# Side-chain swaps in a minibinder against bacterial asparaginase

The target is a bacterial asparaginase: MLSTFARIGRSQPSARAEAKPGRNDHVTTSSSLPLIAVIATGGTIASTTTASGATTPSLGADALLEGTAAQGAQLRAVNLMAVDSSSLTLADMQSISDEVRRQVEDDEVSAVIVLHGTDSMEETSLLTDLQLESDKPVVFTGSQFTAESESPDGPANVAAALAAALDPENRGRGVLVAFGGRLLKAWGLTKASADRADAFRSVTDKPARRLHLPAPVAGMRVDTVAVSPGADATHLHASLEAGVQGIVLVGLGSGNASQSVVSAAWECQASDIPLVVSSRVPFGVLKASYGGGGGGHDLAVVGAIHAAVLRAGQARILLAALIANEATPEEIAAAFAAE

The starting minibinder is: GFEITEEDKEEIDEIIKEELEIHSDDDPAMFFGIAFAVLQFVFQKMAEKAEEEEDKGAPADKKNKYSEQTVRLPLEMEREDGEIEVKFKIEDLS

This is the structural model for those sequences.
């Protein structure tokens, strides 16, 4: 229990400041162009044909290049895996985060792009952000629509990711997601639309947090348990019997659940299993206040930790990372707080 | 690892010529179009190479089958008195 929030909520300034020694390598030649490492993890980019939408990005390219001093770039292609994002395990997500770290530690690399499926982009991008120790830009992107669709979005998304990677204003901003005309931070990201190009949103207008939780999460089990109105404890018990290390409860409203679920949450505390409560409500700050009879107050009384911002997918990633870094219950609660 | 063949370089040159026909010479979107098309080609070749090695008895774990393959593709823009010229070179990584 010697892990402190000094690693979670605050980086040592001298350690961050010392991470930039390779500045003067390429002052005088075309080989001094910024090198962008592009990591493929799955999705349709490699299978995209030269269909009309794929070869003519109709975006304002002048606006995309406005923020960069570079007159071009060099590209490194890294074929890491080909896994549908709906099938990524914590070990797979850890491998992606590890490859990002390897690339940013290469002094020749100026920035990293991750090509990722949309179903779990919010999970992998948050894990990568929690483990990133560089001010180099790291940008996730992918496609909502295939190359064969009426309006393929892969080319525009990759163009936006390249522009963001080349923009020095994006240094030190943590992991970003370039998608559907938006540039979003990983913290508080959610896929909010199944069928629109601008599929991602930030859950809240509050400033994104940056935490540092470098211990690997591969091999951990943290379950998500979603409840219906009036649900019993069957699914919560099933997760406990499976030997989870933590549970994210997806409650109703601001983090409410039935009394049967609240009663079963006592068993998490008795077993020293952290229980984090998020919500099926897609947007807004979740406030578990004393209102009497709302269920959320009763969950807090039995020791559940209310997530103020993160929804189920990201809450599961953060909880796994906190457990892997040996966070105390107090540190877990602080990590999920609004501020 | 993975190496771009001379035939691959010729095909990349053809892809670039096709992108240049789509864009006007002074269209900055040409930079992004070329970058996308070349990345797509290179990733396709990496996928084909991985498939060939699987057919020769590589491990059966398909979930994480792809190996790490790194190819440096220089994509440059130069300005000459108000004009933009896009140059495209393939560098060996080894």
């Amino acid at each position: 229990m010697l892990s402190t929030f000094a690693r979670i909520g605050r980086s040592q300034p001298s350690a961050r400041a010392e991470a930039k020694p390779g500045r003067n390598d390429h002052v005088t030649t075309s080989s001094s162009l910024p090198l962008i490492a592009v990591i493929a993890t799955g999705g349709t980019i490699a299978s995209t044909t030269t269909a009309s939408g794929a070869t003519t990005p109709s975006l304002g390219a002048d606006a995309l290049l406005e923020g960069t001093a570079a007159q071009g770039a060099q590209l490194r292609a890294v074929n890491l895996m080909a896994v549908d994002s709906s099938s990524l395990t914590l070990a797979d997500m850890q491998s992606i985060s590890d490859e990002v770290r390897r690339q940013v530690e290469d002094d020749e690399v100026s920035a990293v792009i991750v090509l990722h499926g949309t179903d779990s982009m919010e999970e992998t991008s948050l894990l990568t952000d929690l483990q990133l120790e560089s001010d180099k830009p790291v940008v996730f992107t992918g496609s909502q629509f295939t190359a064969e669709s009426e309006s393929p979005d892969g080319p525009a998304n990759v163009a936006a990711a390249l522009a963001a990677a080349l923009d020095p204003e994006n240094r030190g901003r943590g992991v970003l997601v370039a998608f559907g005309g938006r540039l979003l931070k990983a913290w508080g990201l959610t896929k909010a639309s199944a069928d629109r190009a601008d599929a991602f949103r930030s859950v809240t207008d509050k400033p994104a947090r940056r935490l540092h939780l470098p211990a690997p999460v591969a091999g951990m089990r943290v379950d998500t348990v979603a409840v219906s109105p009036g649900a019993d404890a069957t699914h919560l018990h099933a997760s406990l019997e499976a030997g989870v290390q933590g549970i994210v409860l997806v409650g109703l409203g601001s983090g409410n659940a039935s009394q049967s679920v609240v009663s079963a949450a006592w068993e998490c505390q008795a077993s020293d299993i952290p229980l984090v409560v998020s919500s099926r409500v897609p947007f807004g700050v979740l406030k578990a206040s004393y209102g009497g009879g709302g269920g959320g107050h009763d969950l807090a009384v039995v020791g559940a930790i209310h997530a103020a911002v993160l929804r189920a997918g990201q809450a599961r990633i953060l909880l796994a990372a906190l457990i892997a870094n040996e966070a105390t219950p107090e540190e877990i609660a602080a990590a999920f707080a609004a501020e | 690892g993975f190496e771009i063949t001379e035939e691959d370089k010729e095909e990349i040159d053809e892809i670039i010529k096709e992108e240049l026909e789509i864009h006007s010479d002074d269209d900055p979107a040409m930079f992004f179009g070329i970058a996308f098309a070349v990345l797509q080609f290179v990733f396709q070749k990496m996928a084909e190479k991985a498939e060939e090695e699987e057919d020769k008895g590589a491990p059966a774990d398909k979930k994480n089958k792809y190996s790490e393959q790194t190819v440096r593709l220089p994509l440059e823009m130069e300005r000459e008195d108000g004009e933009i010229e896009v140059k495209f070179k393939i560098e060996d990584l080894s």

All structures and binding changes here are computed predictions, unconfirmed by measurement.

## Design 1: Ala35Leu/Phe36Lys/Arg72Asn

In the starting binder, our first template, Ala35 grazes target Leu75 and Leu162, while Phe36 rests against target Ile45, Gly154, Pro155 and Val158. Binder Arg72 touches target Leu35 and pairs with Glu108, but sits near the like-charged Arg76.

This design is predicted to fall far short of the template in binding. No reliable pose emerges, though putting lysine into a nonpolar patch is a plausible cause.

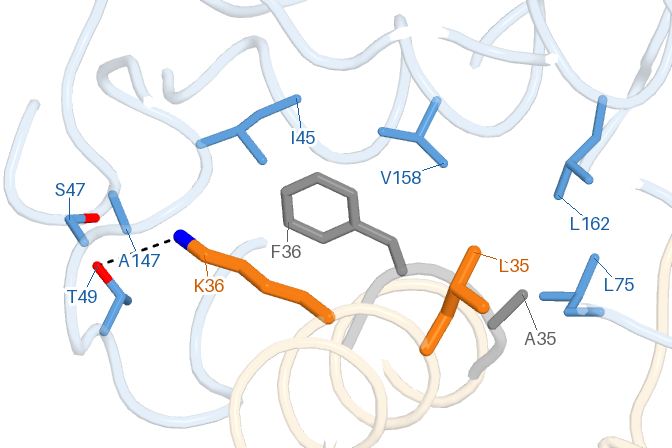
Phe36Lys and Ala35Leu, with old side chains gray, new ones orange, and target residues including Ile45, Val158 and Leu162 blue. The close-ups each come from a single predicted structure, whose polar contacts are dashed; the text follows the consensus of the predictions, so the two can differ.

## Design 2: Lys63Arg/Arg72Leu

Binder loop residue Lys63 has no stable partner, and Arg72, on the first strand, lies near target Arg76 and Glu108. Against the template, these swaps are predicted to give a far better binder, which becomes the new template.

Arg63 meets target Val83 and forms a salt bridge with Asp92. Leu72 gives up the bridge to target Glu108 and lies against Arg76. Replacing charge repulsion with packing probably helps, although neither swap is tested alone.

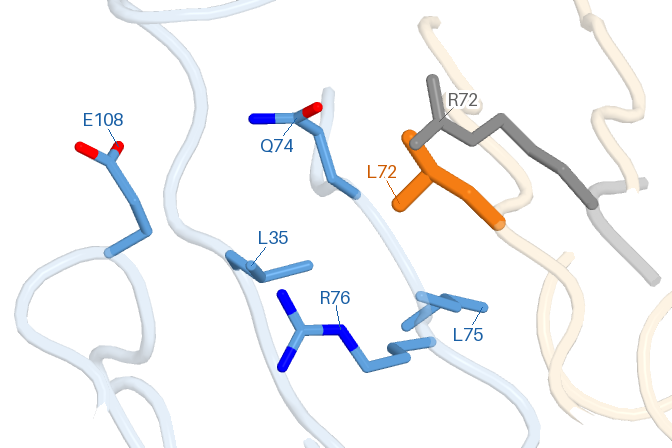
Arg72Leu beside target Leu35, Arg76 and Glu108.

## Design 3: Phe36Asn/Glu76Ile

Phe36, on the binder's second helix, covers the patch around target Pro155, and strand residue Glu76 hydrogen-bonds to target Thr28. Following these swaps, the design is expected to bind much less tightly.

The pose shifts, Asn36 retains only target Pro155, and Ile76 loses the hydrogen bonds. Polar asparagine likely suits this greasy patch poorly.

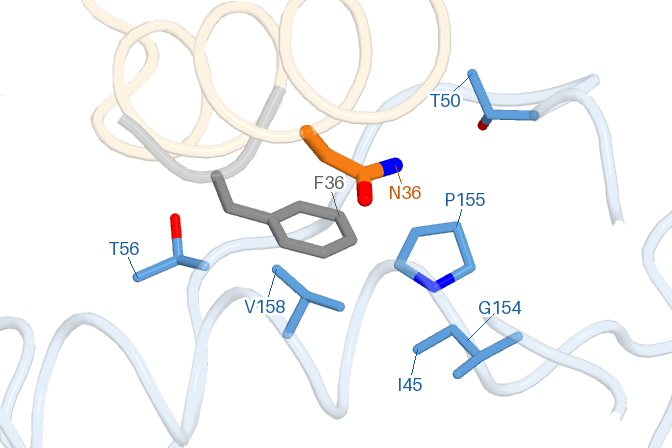
Phe36Asn near target Ile45, Pro155 and Val158.

## Design 4: Pro28Thr/Ala47Leu/Ala50Gln

Binder loop residue Pro28 brushes target Leu65. On the second helix, Ala47 brushes target Asn79 and Ala50 has no partner. The swaps render the binder far less potent in the prediction.

Thr28 reaches target Ala69 and Leu47 reaches target Ala46, but the binder moves, pulling its Phe31 and Phe32 off target Ala70. That lost aromatic packing may outweigh the gains.

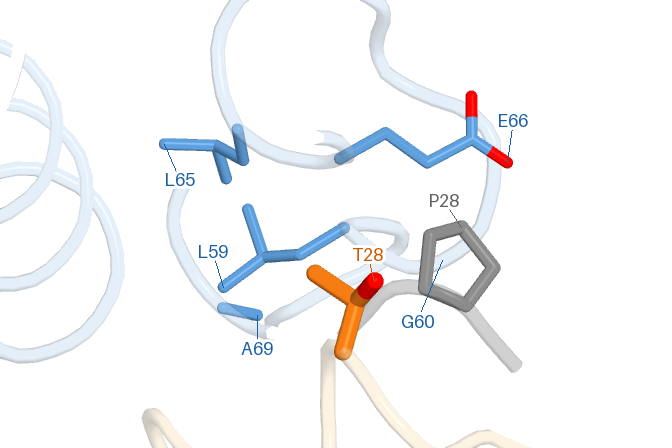
Pro28Thr near target Leu65 and Ala69, with the old binder overlaid on the new pose.

## Design 5: Glu51Asn/Glu85Asp

Binder Glu51 makes no lasting contact, while Glu85, on the second strand, forms a salt bridge with target Arg7. This design roughly matches the template in predicted binding and is not kept.

In a shifted pose, the shorter Asp85 only skims target Ile8, Ser11 and Gln12, suggesting that the bridge is dispensable.

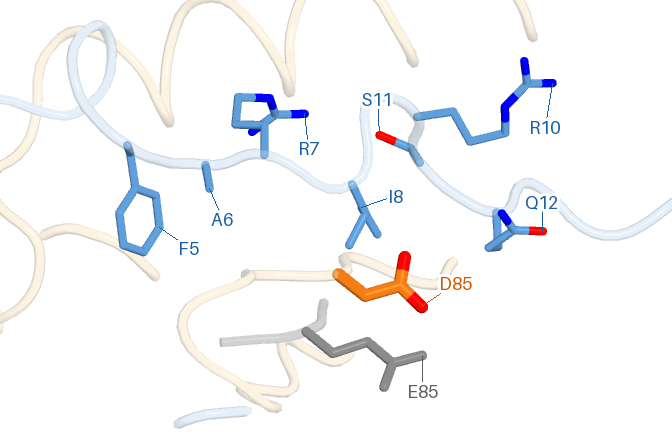
Glu85Asp with target Arg7, Ile8, Ser11 and Gln12.

## Design 6: Glu68Val/Met77Val

Binder loop residue Glu68 has no regular partner. Met77, on the first strand, holds target Gln71 through packing and a backbone hydrogen bond. The pair is predicted to leave a far poorer binder than the template.

Val68 makes only glancing contacts, Val77 loses the backbone bond, and binder Phe31 slips off target Ala70 and Gln71. Methionine's long nonpolar side chain may help seat this end of the strand.

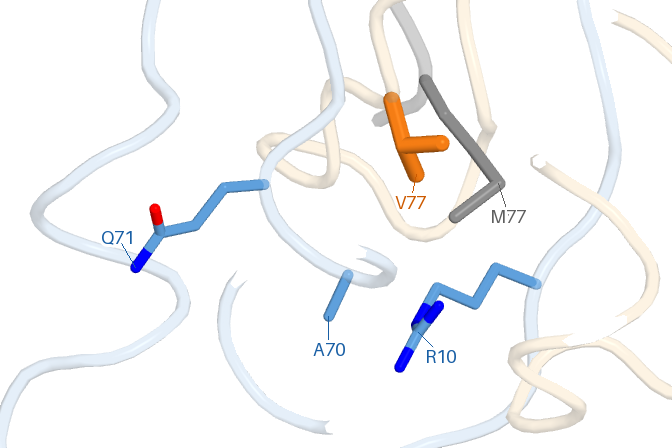
Met77Val beside target Ala70 and Gln71.

## Design 7: Asp25Glu/Glu80Gln

Binder loop residue Asp25 lies against target Arg10, while strand residue Glu80 has no stable contact. After these swaps, binding is expected to be about as tight, so the template stays.

Glu25 only grazes target Arg10, and binder Phe36 loses target Ile45. Neither contact appears critical.

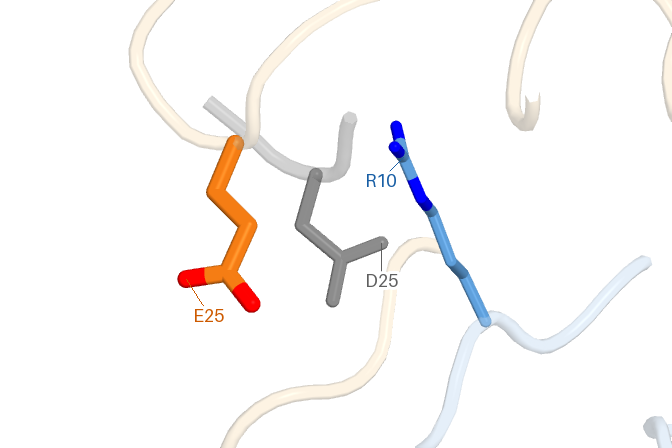
Asp25Glu next to target Arg10.

## Design 8: Ala47Phe/Lys87Glu

Binder Ala47 lightly touches target Asn79, and second-strand Lys87 skims target Thr4, Phe5 and Val27. These swaps lower the predicted binding potency.

Phe47 gains target Ala82, and Glu87 forms a salt bridge with target Arg7. However, binder Gln69 switches its backbone hydrogen bond from target Asn79 to Ala77 as the pose moves. Disturbed strand pairing may cost more than the new contacts return.

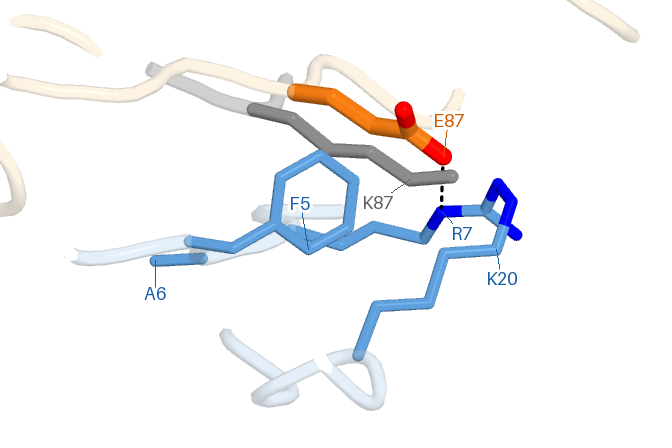
Lys87Glu near target Phe5 and Arg7, with the old binder overlaid on the new pose.

## Design 9: Asp27Glu/Gln40Gly/Ala47Val

All three binder residues make faint contacts: Asp27 with target Ser58 and Gly60, Gln40 with target Ile45, and Ala47 with target Asn79. The resulting design badly underperforms the template in modelled binding.

Glu27 has no partner, and the pose shifts, separating binder Phe32 from target Ala70 and Leu166. Glycine and valine both form helices less readily than the residues they replace, so the second helix may be unsettled.

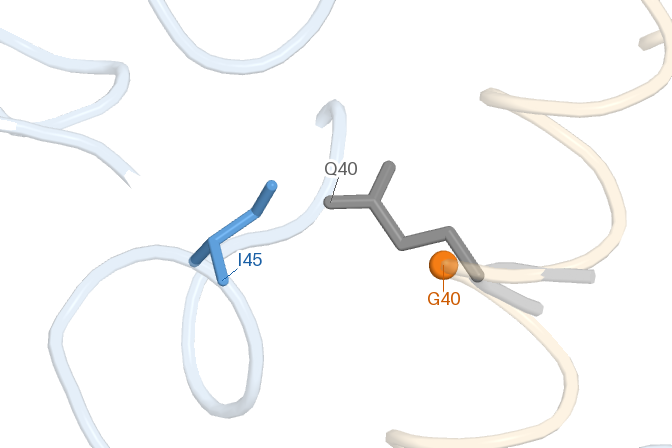
Gln40Gly beside target Ile45.

## Design 10: Glu3Asp/Ala47Met/Ser67Leu

Binder Glu3 has no fixed partner, Ala47 brushes target Asn79, and loop residue Ser67 shares a backbone hydrogen bond with target Leu80. Against the template, predicted binding is essentially unchanged, and the swaps are dropped.

Met47 reaches target Ala82, while Leu67 loses the backbone bond. Gains and losses may cancel, and position 47 apparently can accept a larger side chain.

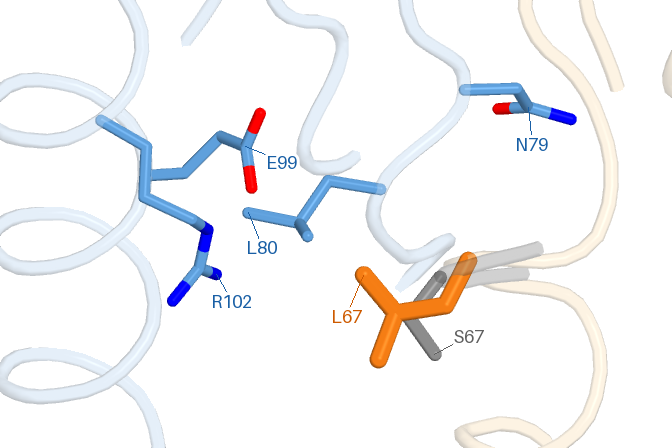
Ser67Leu near target Asn79 and Leu80.

## Design 11: Ala35Pro/Phe43Val/Glu48Arg

On the binder's second helix, Ala35 grazes target Leu75 and Leu162, Phe43 nestles among target Val38, Ala40, Ala77, Asn79 and Leu115, and Glu48 has no partner. With these swaps, the design is expected to bind far more weakly.

There is no dependable pose to inspect. Proline could kink the helix, and valine could leave the phenylalanine's pocket underfilled.

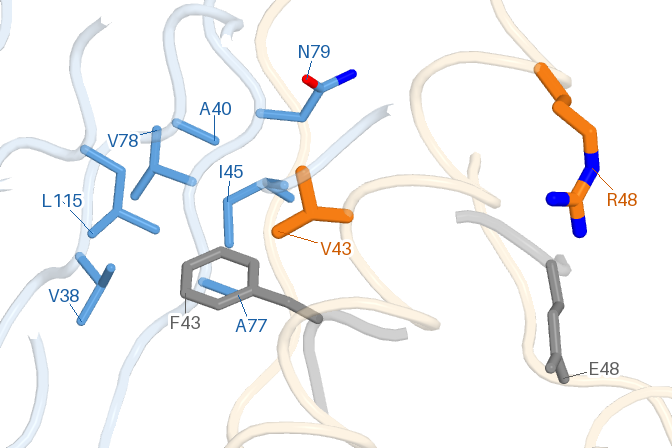
Phe43Val and Glu48Arg with target Val38, Ala40, Ala77 and Leu115.

## Design 12: Arg63Asp/Tyr66Pro

In the loop before the binder's first strand, Arg63 contacts target Val83 and Asp92, and Tyr66 lies on target Asn79, Met81 and Ala82. The swaps leave predicted potency about the same, and the template stands.

Asp63 loses its contacts and Pro66 keeps only light ones. This tolerance hints that Arg72Leu mattered more than Lys63Arg in design 2.

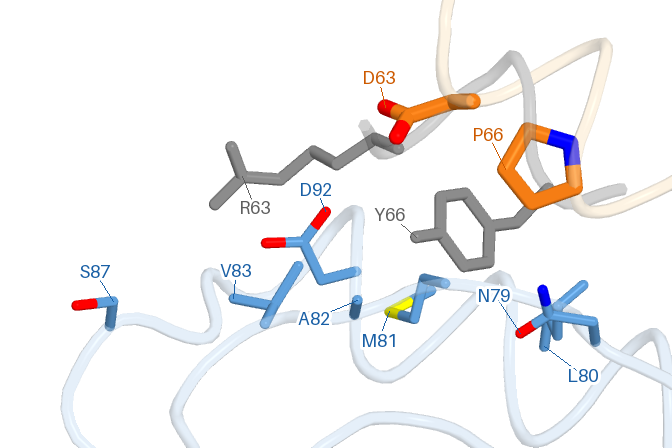
Tyr66Pro and Arg63Asp near target Asn79, Met81, Val83 and Asp92.

## Design 13: Glu3Asp/Glu6Leu/Met77Gln

Binder Glu3 and Glu6 have no consistent contacts, whereas Met77 holds target Gln71. This design trails the template by a wide margin in computed binding.

None of the new residues engages the target, and binder Phe31 also loses target Gln71 as the pose shifts. Together with design 6, this points toward a role for Met77, without isolating it.

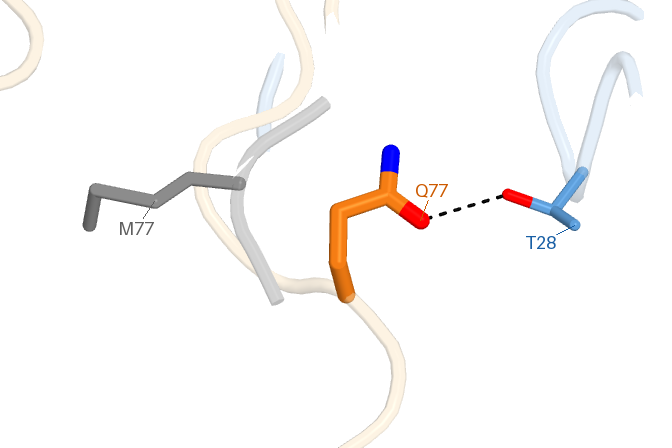
Met77Gln and target Thr28, with the old binder overlaid on the new pose.

## Design 14: Phe31Trp/Phe32Tyr/Lys89Phe

Binder Phe31 covers target Ala70 through Ala73, and Phe32 sits in a pocket including target Leu65, Ala159, Leu162 and Leu166. Binder Lys89 touches target Met1. These swaps are predicted to make a poorer binder than the template.

Trp31 reaches target Leu162 and Leu166, Tyr32 hydrogen-bonds to target Thr68, and Phe89 meets target Phe5. Yet binder Gln69 and Leu75 lose their backbone bonds to the target. The bulkier rings may pry the strand away.

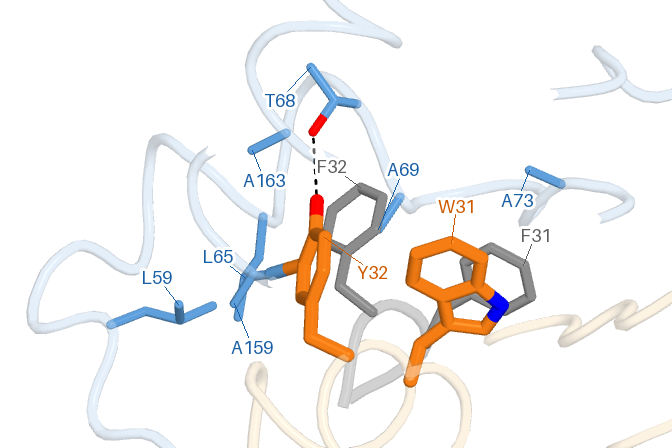
Phe32Tyr and Phe31Trp among target Leu65, Thr68, Ala73 and Ala159.

## Design 15: Lys9Met/Phe31Val

Lys9, on the binder's first helix, has no stable partner, while Phe31 spans target Ala70 through Ala73. After both swaps, binding is expected to be much looser.

No trustworthy pose results. The likelier cause is Val31, which is probably too short to cover the same stretch as the ring.

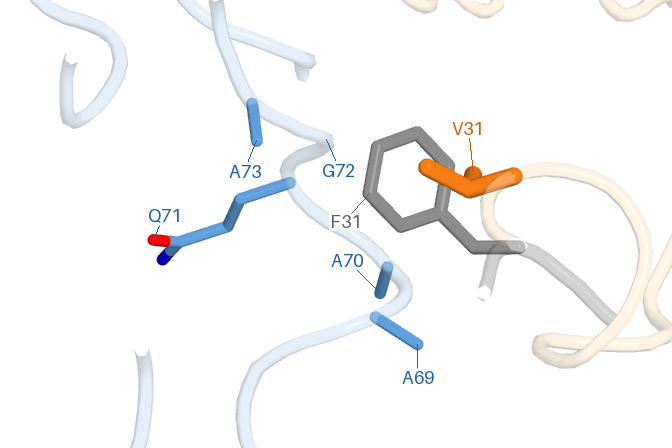
Phe31Val beside target Ala70, Gln71, Gly72 and Ala73.

## Design 16: Ile22Leu/Phe36Val/Gln40Glu

Binder Ile22, on the first helix, skims target Thr56 and Ser58. Binder Phe36 covers the patch around target Pro155, and Gln40 grazes target Ile45. The swaps render the binder more potent in the prediction, and it becomes the template.

Leu22 makes no lasting contact, Val36 fits against target Pro155, Val158 and Ala159, and Glu40 lies on target Ile45 while hydrogen-bonding to the backbone of Ser47. The shifted pose also adds packing against target Thr4, Ala6 and Arg10. Unlike lysine or asparagine, valine keeps position 36 hydrophobic, and its small size may let the helix settle, though the credit cannot be divided.

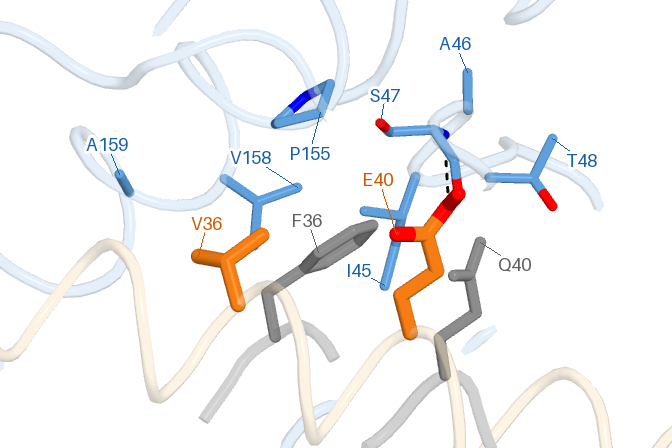
Phe36Val and Gln40Glu with target Ile45, Ser47, Pro155 and Val158.

## What this target wants from a binder

The best design overall is design 16, which carries Ile22Leu/Phe36Val/Gln40Glu/Lys63Arg/Arg72Leu and is predicted to bind far better than the start.

Its sequence is: GFEITEEDKEEIDEIIKEELELHSDDDPAMFFGIAVAVLEFVFQKMAEKAEEEEDKGAPADKRNKYSEQTVLLPLEMEREDGEIEVKFKIEDLS

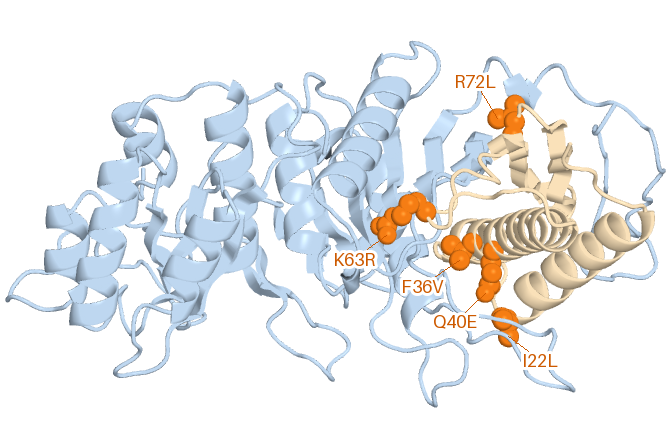
The final complex, with the target pale blue, the binder pale orange and the changed side chains as orange spheres.

The predictions favor a hydrophobic face on the binder's second helix: phenylalanine at 31, 32 and 43, and a nonpolar residue at 36, where valine suffices alongside Glu40. They also favor a strand whose Gln69, Val71, Leu73, Leu75 and Met77 pair with the target backbone from Asn79 to Gln71. Methionine appears preferable at 77, as does leucine over arginine at 72, beside target Arg76.

Because the swaps came in groups, these preferences are inferences. The predictions argue against polar residues at 36, proline or glycine within the binding helix, and resizing its three phenylalanines. Peripheral salt bridges seem to matter less than keeping the helix seated and the strand paired.